Substitutions in a minibinder against a dinitrogenase iron-molybdenum cofactor biosynthesis domain-containing protein

The target is a dinitrogenase iron-molybdenum cofactor biosynthesis domain-containing protein from Eubacteriales, possibly a single domain of it.

Target sequence: MSNSVSQAQPTLVIDCCSNRIRIHRRTLHLLGDPEYVQILINPTTRCIALRSSTDKRAERIHWNAIGEKQCCEFYSKYLIRQIRKVLFDVDTKQAYRIMGQFVAREELVYFCADKAVSISNYKEELE

Starting binder sequence: MSKKEELEEFYLKNVNVWVPEIPEDVSEENAPVYGQYKPSLTPEGKKKLNEYIDLLEKEGFSDEELDEIFDKLYDEARKRYEASQ

The predicted pose of the binder on its target:
Amino acid sequence: MSNSVSQAQPTLVIDCCSNRIRIHRRTLHLLGDPEYVQILINPTTRCIALRSSTDKRAERIHWNAIGEKQCCEFYSKYLIRQIRKVLFDVDTKQAYRIMGQFVAREELVYFCADKAVSISNYKEELE
Amino acid sequence: MSKKEELEEFYLKNVNVWVPEIPEDVSEENAPVYGQYKPSLTPEGKKKLNEYIDLLEKEGFSDEELDEIFDKLYDEARKRYEASQ
């Protein structure tokens, strides 16, 4: 399954082993190239949301550091622990890719846990 | 003060809560977006908590014990937010 992952669809990668979250550049472009994003977890609906923000207390996007993989990465043991609780049957040795959906009214993209797919055999192909 | 107590105090000072206003015309497609989100941390809060998690792991706290600590902190932050409404 070699998949270049549709450049039009937002994606979020959750790497449990490395406690890392990857946000592909195209997801950020859908949000309007924000300087800051909020990363939010809804345990009732089991979704993760990325919301555009102007609040300097939110996660700053370091656009000049987006590298060859075209992704913004950040590491947080705390956030990964919270995300594991909303994902289904998580294997902490694997990474998961979630295809999201943009909601223009709220200036956010949400990623539901039931859409998460293990990508342990394709770590090098991640986006 | 113990490392656990320091983590608890720091967490309670650094949470951020967002509850989106629910539109009158919510579509079924967008319904999962709305509802109660967990309190989130500021970037400074996340950095400090990661450092404290590292220290607690070195002191022998298990993943399960750490998860219990964070679940309790989440519940307390949510209660404080709801009380402020």
């Amino acid at each position: 399954m070699s998949n270049s992952v549709s450049q039009a669809q937002p994606t979020l990668v959750i790497d449990c082993c490395s406690n890392r979250i990857r946000i592909h550049r195209r997801t950020l472009h859908l949000l309007g190239d924000p300087e800051y994003v909020q990363i939010l977890i809804n345990p009732t609906t089991r979704c993760i949301a990325l919301r555009s923000s102007t609040d300097k207390r939110a996660e700053r996007i370091h656009w000049n550091a987006i590298g060859e993989k075209q992704c913004c990465e950040f590491y947080s043991k705390y956030l990964i622990r919270q995300i594991r609780k909303v994902l289904f049957d998580v294997d902490t040795k694997q990474a998961y890719r979630i295809m999201g959906q943009f909601v223009a009214r709220e200036e956010l993209v949400y990623f539901c846990a039931d859409k998460a797919v293990s990508i342990s055999n394709y770590k090098e192909e991640l986006e | 003060m113990s490392k656990k107590e320091e983590l608890e105090e720091f967490y309670l000072k650094n949470v951020n809560v967002w509850v989106p206003e629910i539109p009158e015309d919510v579509s079924e497609e967008n319904a999962p977006v709305y509802g109660q989100y967990k309190p989130s941390l500021t970037p400074e809060g996340k950095k400090k908590l990661n450092e404290y998690i590292d220290l607690l792991e070195k002191e022998g706290f298990s993943d399960e014990e750490l998860d219990e600590i964070f679940d309790k902190l989440y519940d307390e932050a949510r209660k404080r937010y709801e009380a402020s409404q």

All structures and effects on binding described here are computational predictions, not measurements.

Against the starting design, D25V is predicted to leave binding about the same. Asp25, in a binder loop, forms a salt bridge with target Arg105, whereas the uncharged valine makes no steady contact. The pose shifts, and the binder also loses Trp18 packing on target Arg51 and hydrogen bonds to target Thr45 and Glu106. These losses do not explain the even outcome, although they suggest that the salt bridge is dispensable. The starting design remains the current lead.

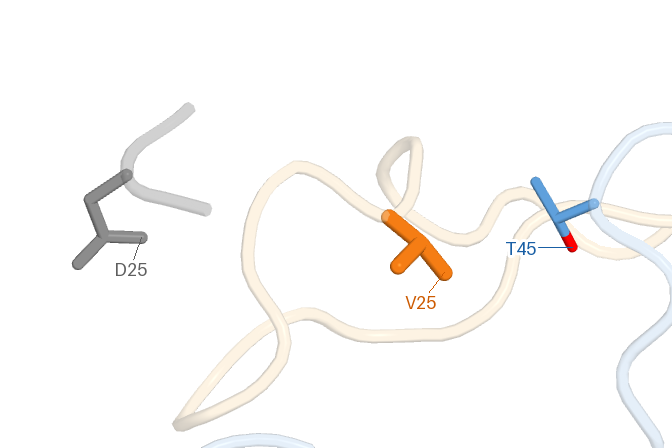
D25V near target Thr45, with the old binder laid onto the new pose; in close-ups the old side chain is gray, the new one orange and target residues blue. Each close-up shows one of several predicted models, with close polar atoms joined by dashes; the text goes by what most predictions agree on, which may be fewer bonds.

With Y11S/E21R/I53L/Y74M, the predicted hold of the binder on the target loosens, and the mutant cannot be placed reliably. In the current lead, Tyr11 of helix 1 packs against and hydrogen bonds to target Tyr78, and Ile53 of helix 2 lies against target Lys77 and Tyr78. Binder Glu21 and Tyr74 make little or no contact. Shrinking Tyr11 and reshaping Ile53 may uncover Tyr78, but no single substitution can be blamed.

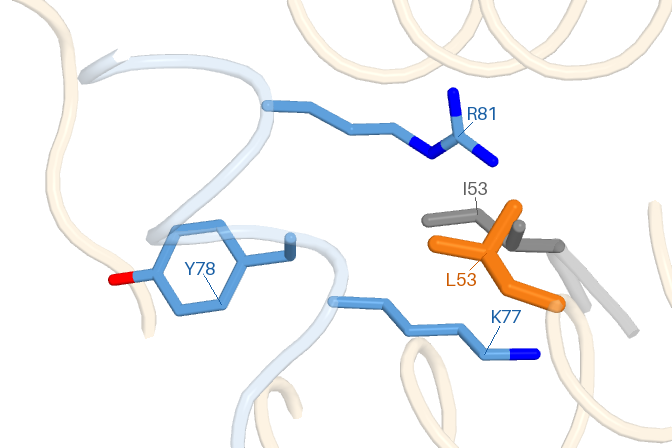
I53L beside target Lys77, Tyr78 and Arg81.

Y11R/Y37F/L66Y appears to impair modelled binding and yields no dependable pose. Besides replacing the Tyr11 ring with a charged chain, it removes the hydroxyl of binder Tyr37, a strand 2 residue resting on target Leu40, Ile41, Asn42 and Ala49. It also enlarges Leu66 of helix 3, which lies against target Arg81. Any of these could disturb the fit.

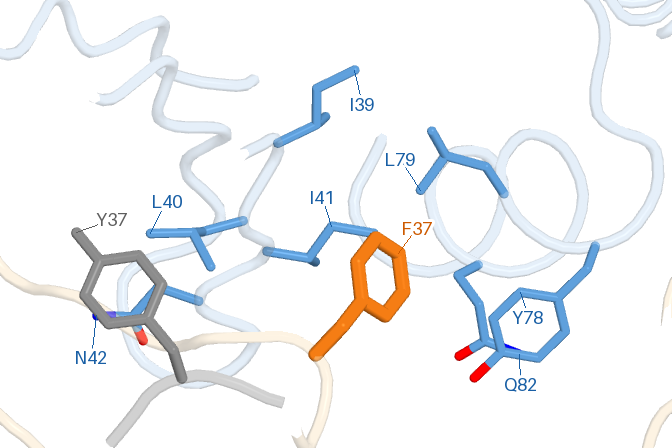
Y37F laid onto the earlier pose, with target Ile39 to Asn42, Tyr78, Leu79 and Gln82.

T42W/I53Q/E57Q likely makes the binder looser than the current lead, and its predicted placement is uncertain. A bulky indole replaces loop residue Thr42, which touches target Arg57. In helix 2, Ile53 turns polar and Glu57 loses the charge that pairs with target Lys77, so both the nonpolar and the ionic contacts to that lysine may suffer.

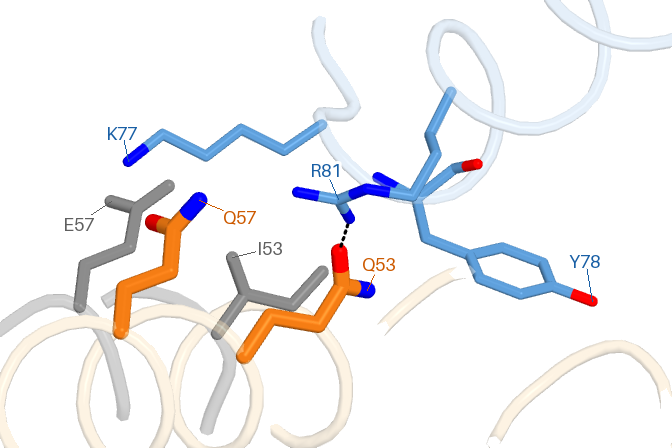
I53Q and E57Q beside target Lys77, Tyr78 and Arg81.

When introduced into this binder, Q36E/K38Y/S40A/N50R impairs predicted binding, with no convincing complex. Binder Gln36 and Ser40 only graze the target, but Lys38 pairs its backbone with target Ile41 and hydrogen bonds to Gln82. Binder Asn50 hydrogen bonds to the backbone of target Lys77 and Tyr78. A long, positive arginine may suit that close approach to a basic helix poorly.

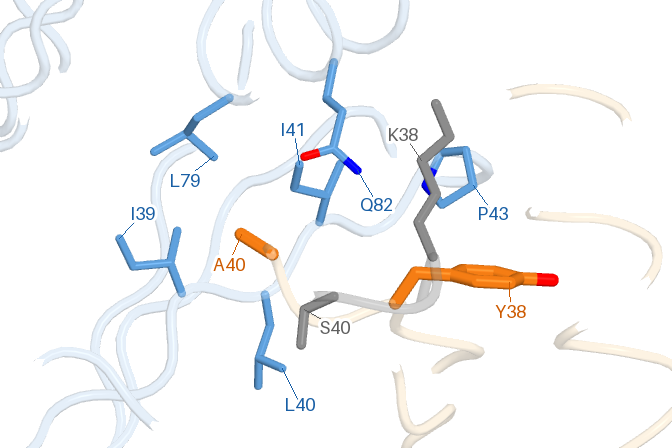
K38Y and S40A near target Ile39 to Ile41, Pro43, Leu79 and Gln82.

N16Y/Y34P/G35R/E57D leaves the computed hold on the target looser, again without a trustworthy pose. Loop residue Tyr34 hydrogen bonds to target Asn42 through its backbone and also engages Glu106, while binder Asn16 and Gly35 are peripheral. Adding proline and removing glycine could restrict this loop, and the shorter Asp57 may not reach target Lys77. The starting design is still the current lead.

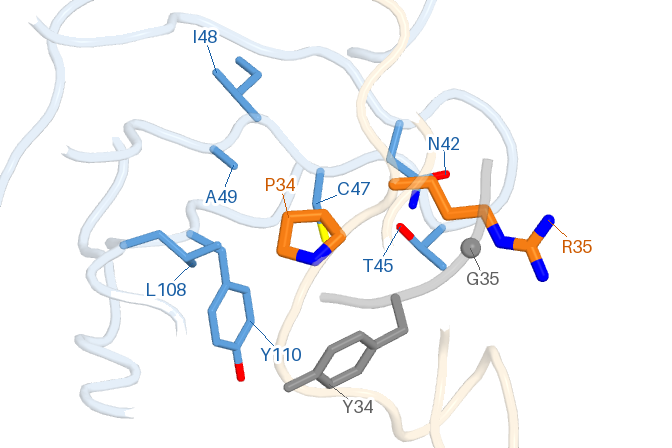
Y34P and G35R laid onto the earlier pose, with target residues including Asn42, Thr45, Leu108 and Tyr110.

Against the current lead, P39L/S40T/L41E/D63S is predicted to give a far better binder. In strand 2, Pro39 hardly meets the target, whereas Leu39 packs on target Gln38 and Leu40; leucine also suits a strand better than proline. Binder Thr40 and Glu41 make only light contact, and the packing of Leu41 on target Tyr78 is gone. In helix 3, Ser63 trades the Asp63 salt bridge to target Arg81 for hydrogen bonds to Arg81 and Arg84, keeping its backbone bond. Elsewhere, binder Asn50 gains a hydrogen bond to target Ser76, while Tyr11 loses its bond to Tyr78. Improved strand packing is a plausible cause, though not an isolated one. All four substitutions are carried forward.

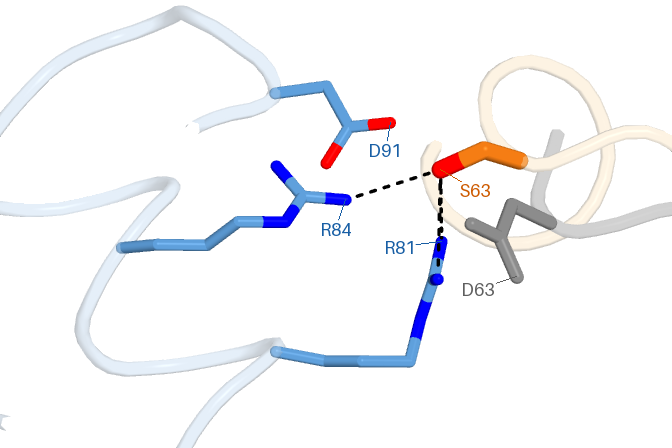
D63S beside target Arg81, Arg84 and Asp91.

With D25E/L39K/F70H, the modelled hold loosens greatly and no reliable pose remains. Binder Asp25 only brushes target Arg105 in the current lead, so the other positions seem likelier causes. Lys39 puts a charge where leucine covers target Leu40, and His70 offers target Tyr78 a smaller, more polar ring than the phenylalanine of helix 3.

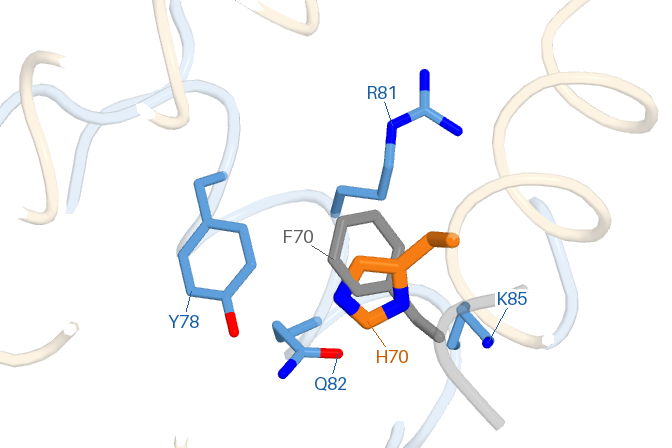
F70H beside target Tyr78, Arg81, Gln82 and Lys85.

Y11N/E29Q/N30M appears to impair predicted binding severely. Binder Asn11 no longer reaches target Tyr78. In the binder loop, Glu29 and Asn30 both hydrogen bond to target Gln101; Gln29 retains only a backbone bond to Tyr110, and Met30 instead packs on Val103. Hydrogen bonds to target Gln82 and Arg84 also disappear. The new nonpolar contact seemingly cannot offset the combined losses.

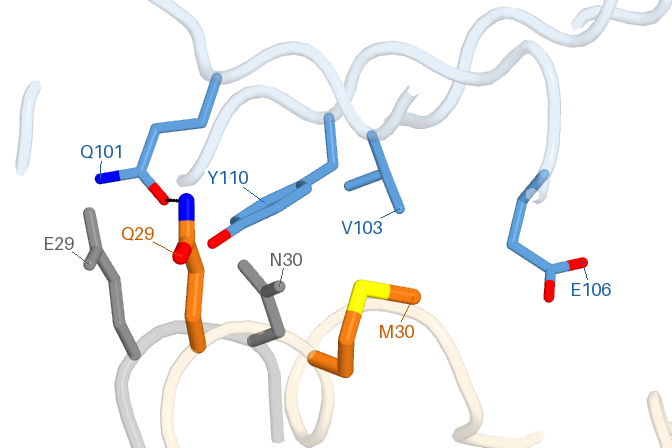
N30M and E29Q near target Gln101, Val103, Glu106 and Tyr110.

Y37I/T42D/L66E likely makes the binder far looser than the current lead, and the prediction settles on no clear pose. Isoleucine lacks the flat ring that binder Tyr37 lays across target Leu40, Asn42 and Ala49. Binder Asp42 and Glu66 replace residues that pack on target Arg57 and Arg81, and their complementary charges do not rescue the mutant.

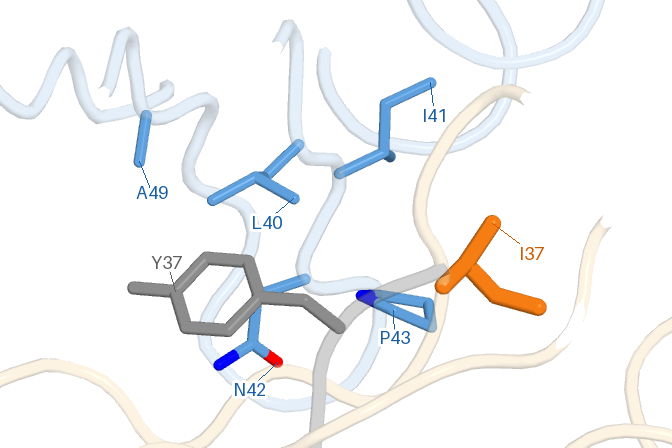
Y37I laid onto the earlier pose, with target Leu40 to Pro43 and Ala49.

When introduced into the current lead, Y11F/N30E/K38F improves predicted binding. Binder Phe11 preserves the packing on target Tyr78, to which Tyr11 no longer hydrogen bonds. Glu30 exchanges the Asn30 bond to target Gln101 for a salt bridge with Arg105. Phe38 keeps the backbone pairing with target Ile41 and packs on Pro43, giving up the lysine's bond to Gln82. Binder Phe70 and Tyr74 now pack on that glutamine, and Tyr74 hydrogen bonds to target Tyr78, although Ser63 loses its bond to Arg84. The added packing and the ion pair may both contribute. This mutant becomes the current lead.

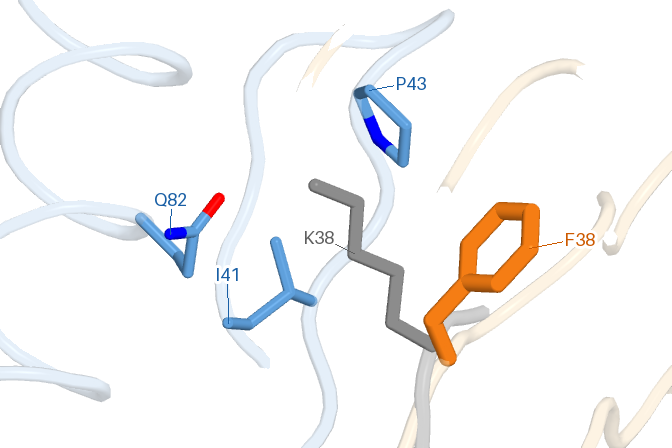
K38F beside target Ile41, Pro43 and Gln82.

Q36S/I53K/D67Y leaves the predicted hold far looser. Binder Lys53 brings a positive charge close to target Lys77 and loses the isoleucine's contacts with Tyr78 and Arg81. Tyr67, in helix 3, rests on target Lys85 but forfeits the Asp67 salt bridges to Arg81 and Arg84, while Ser36 stays marginal. The pose shifts, and binder Phe11 and Tyr37 lose packing. A poorer charge match to the basic target helix is a reasonable explanation.

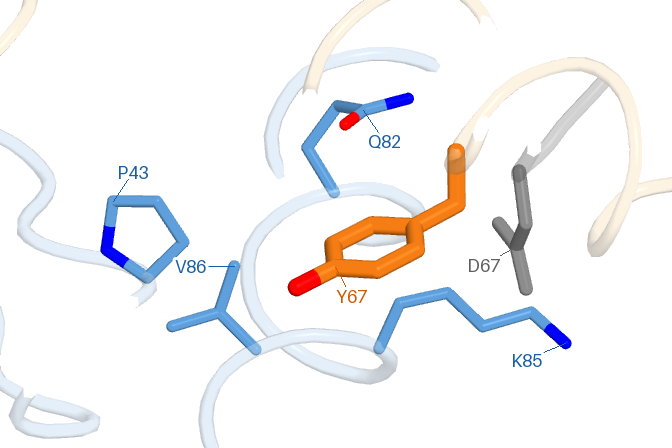
D67Y near target Pro43, Gln82, Lys85 and Val86, with the old binder laid onto the new pose.

Against the current lead, F70E is predicted to give a poorer binder. Glutamate forms salt bridges with target Arg81 and Lys85 and a hydrogen bond to Gln82, but the phenylalanine's packing on Tyr78 and Gln82 is lost. As this is the only substitution, it suggests that ring packing is worth more here than extra ion pairs, which must compete with water.

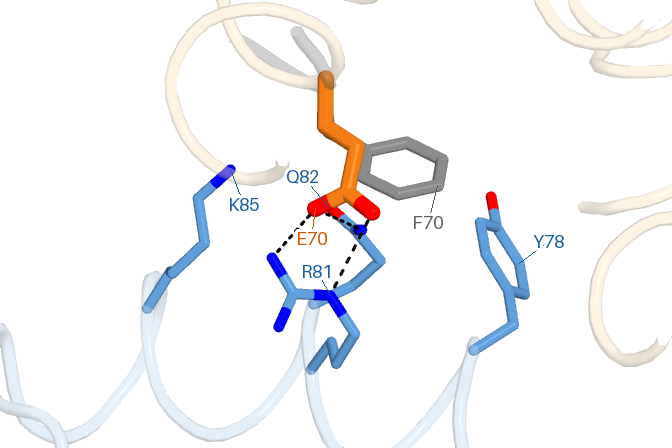
F70E beside target Tyr78, Arg81, Gln82 and Lys85.

With F38Y/L39H/D54Q/E57R, the computed hold loosens sharply and the binder has no well-defined placement. Asp54 and Glu57 of helix 2 both form salt bridges with target Lys77; the mutant neutralizes one and reverses the other. It also makes strand 2 more polar where it meets target Pro43 and Leu40. Either change could account for the decline.

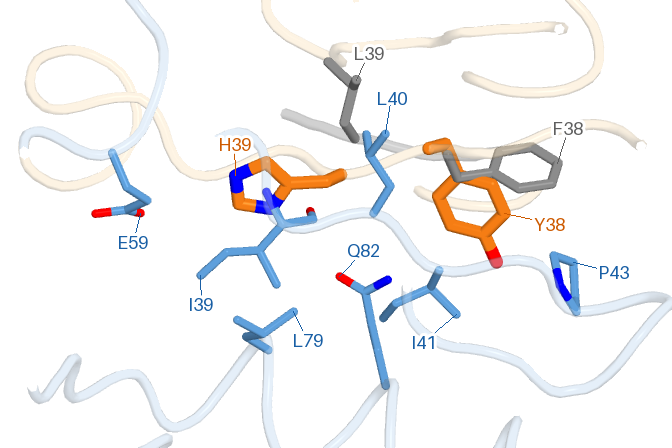
F38Y and L39H near target residues including Leu40, Ile41, Pro43 and Gln82.

F70W appears to improve modelled binding. Tryptophan packs on the same target residues as phenylalanine, Tyr78 and Gln82, and its larger ring may cover them more fully, consistent with the poorer result for glutamate. Binder Tyr74 moves its hydrogen bond from target Tyr78 to Gln82, Glu41 gains a salt bridge with target Arg57, and Asn50 stops packing on target Ser76. F70W is carried forward into the current lead.

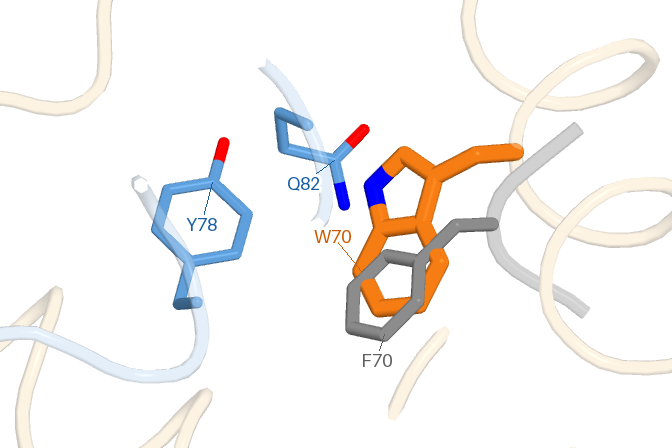
F70W beside target Tyr78 and Gln82.

Y37N likely makes the binder far looser in the prediction. Tyrosine packs on target Leu40, Asn42 and Ala49, whereas the small, polar asparagine only skims Ile41 and Asn42. So large an effect from one substitution points to this side chain as an anchor for the binder strand.

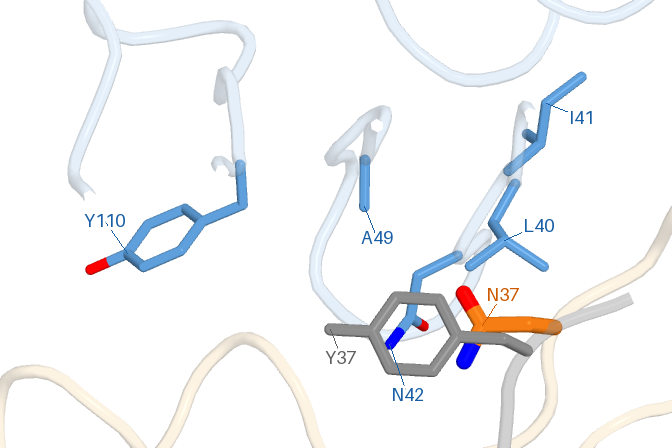
Y37N near target Leu40, Ile41, Asn42, Ala49 and Tyr110.

When introduced into the current lead, V33I impairs predicted binding. Val33, in the binder loop, sits on target Leu108 and Tyr110. Isoleucine keeps Tyr110 but touches Val103 in place of Leu108, and binder Asn50 gains packing on target Tyr78. The extra carbon may fit less well, though the contacts offer no clear reason.

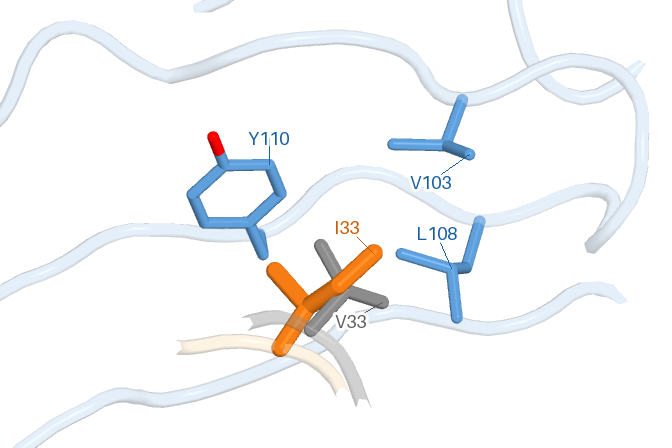
V33I beside target Val103, Leu108 and Tyr110.

E29H/Q36E/E57Q/Y74F leaves the modelled hold much looser. Binder His29 still packs on target Gln101 and gains a backbone bond to Tyr110, but lacks the glutamate's hydrogen bond to Gln101. Gln57 forgoes the salt bridge with target Lys77, from which binder Ile53 also withdraws. Phe74 packs on target Gln82 without a hydroxyl to bond to it, and binder Glu36 remains peripheral. The polar losses probably add up.

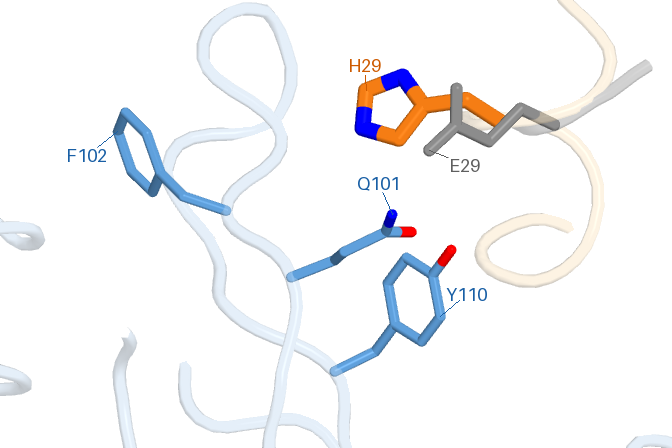
E29H beside target Gln101, Phe102 and Tyr110.

Against the current lead, V33I/Y37N/K46A is predicted to give a far poorer binder. Ile33 here touches target Val103, Glu106, Leu108 and Tyr110, but Asn37 again fails to replace the tyrosine's packing. Ala46, in helix 2, loses the lysine's salt bridge with target Glu59 and its contact with Leu79, and binder Glu41 parts from target Arg57. Since Y37N alone causes a large drop, the cost of K46A cannot be judged.

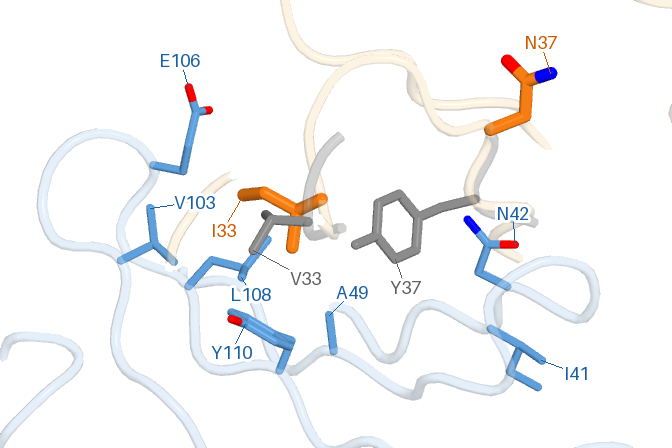
V33I and Y37N near target Ile41, Asn42, Ala49, Val103, Glu106, Leu108 and Tyr110.

The best design carries Y11F/N30E/P39L/K38F/S40T/L41E/D63S/F70W. It is predicted to bind far better than the starting design, with a confidently modelled interface.

Final binder sequence: MSKKEELEEFFLKNVNVWVPEIPEDVSEEEAPVYGQYFLTETPEGKKKLNEYIDLLEKEGFSSEELDEIWDKLYDEARKRYEASQ

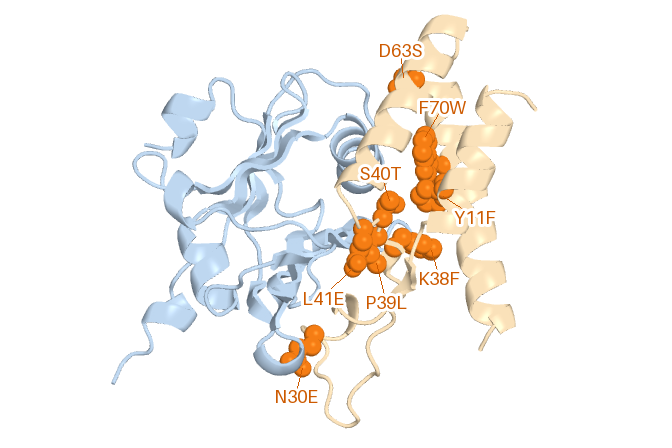
The final complex, with the target pale blue, the binder pale orange and side chains that differ from the start as orange spheres.

The predictions favor a binder that pairs a strand with target Ile41 and covers the surface around it, using tyrosine at binder position 37 over target Leu40, Asn42 and Ala49. They also favor enclosing target Tyr78 and Gln82, with tryptophan at binder position 70 preferred to phenylalanine, and phenylalanine to glutamate. In the nearby loop, valine at position 33 is preferred to isoleucine against target Leu108 and Tyr110. These preferences rest on single substitutions.

With less certainty, because the evidence comes from combined substitutions, the predictions favor phenylalanine at binder positions 11 and 38, leucine at 39 and isoleucine at 53. Around this packing, they favor acidic side chains at binder positions 54 and 57 for target Lys77, at 67 for Arg81 and Arg84, and at 30 for Arg105, with hydrogen-bonding groups at 29, 50, 63 and 74. They argue against a small polar residue at position 37, positive charge facing target Lys77, and trading aromatic packing on target Tyr78 for additional salt bridges.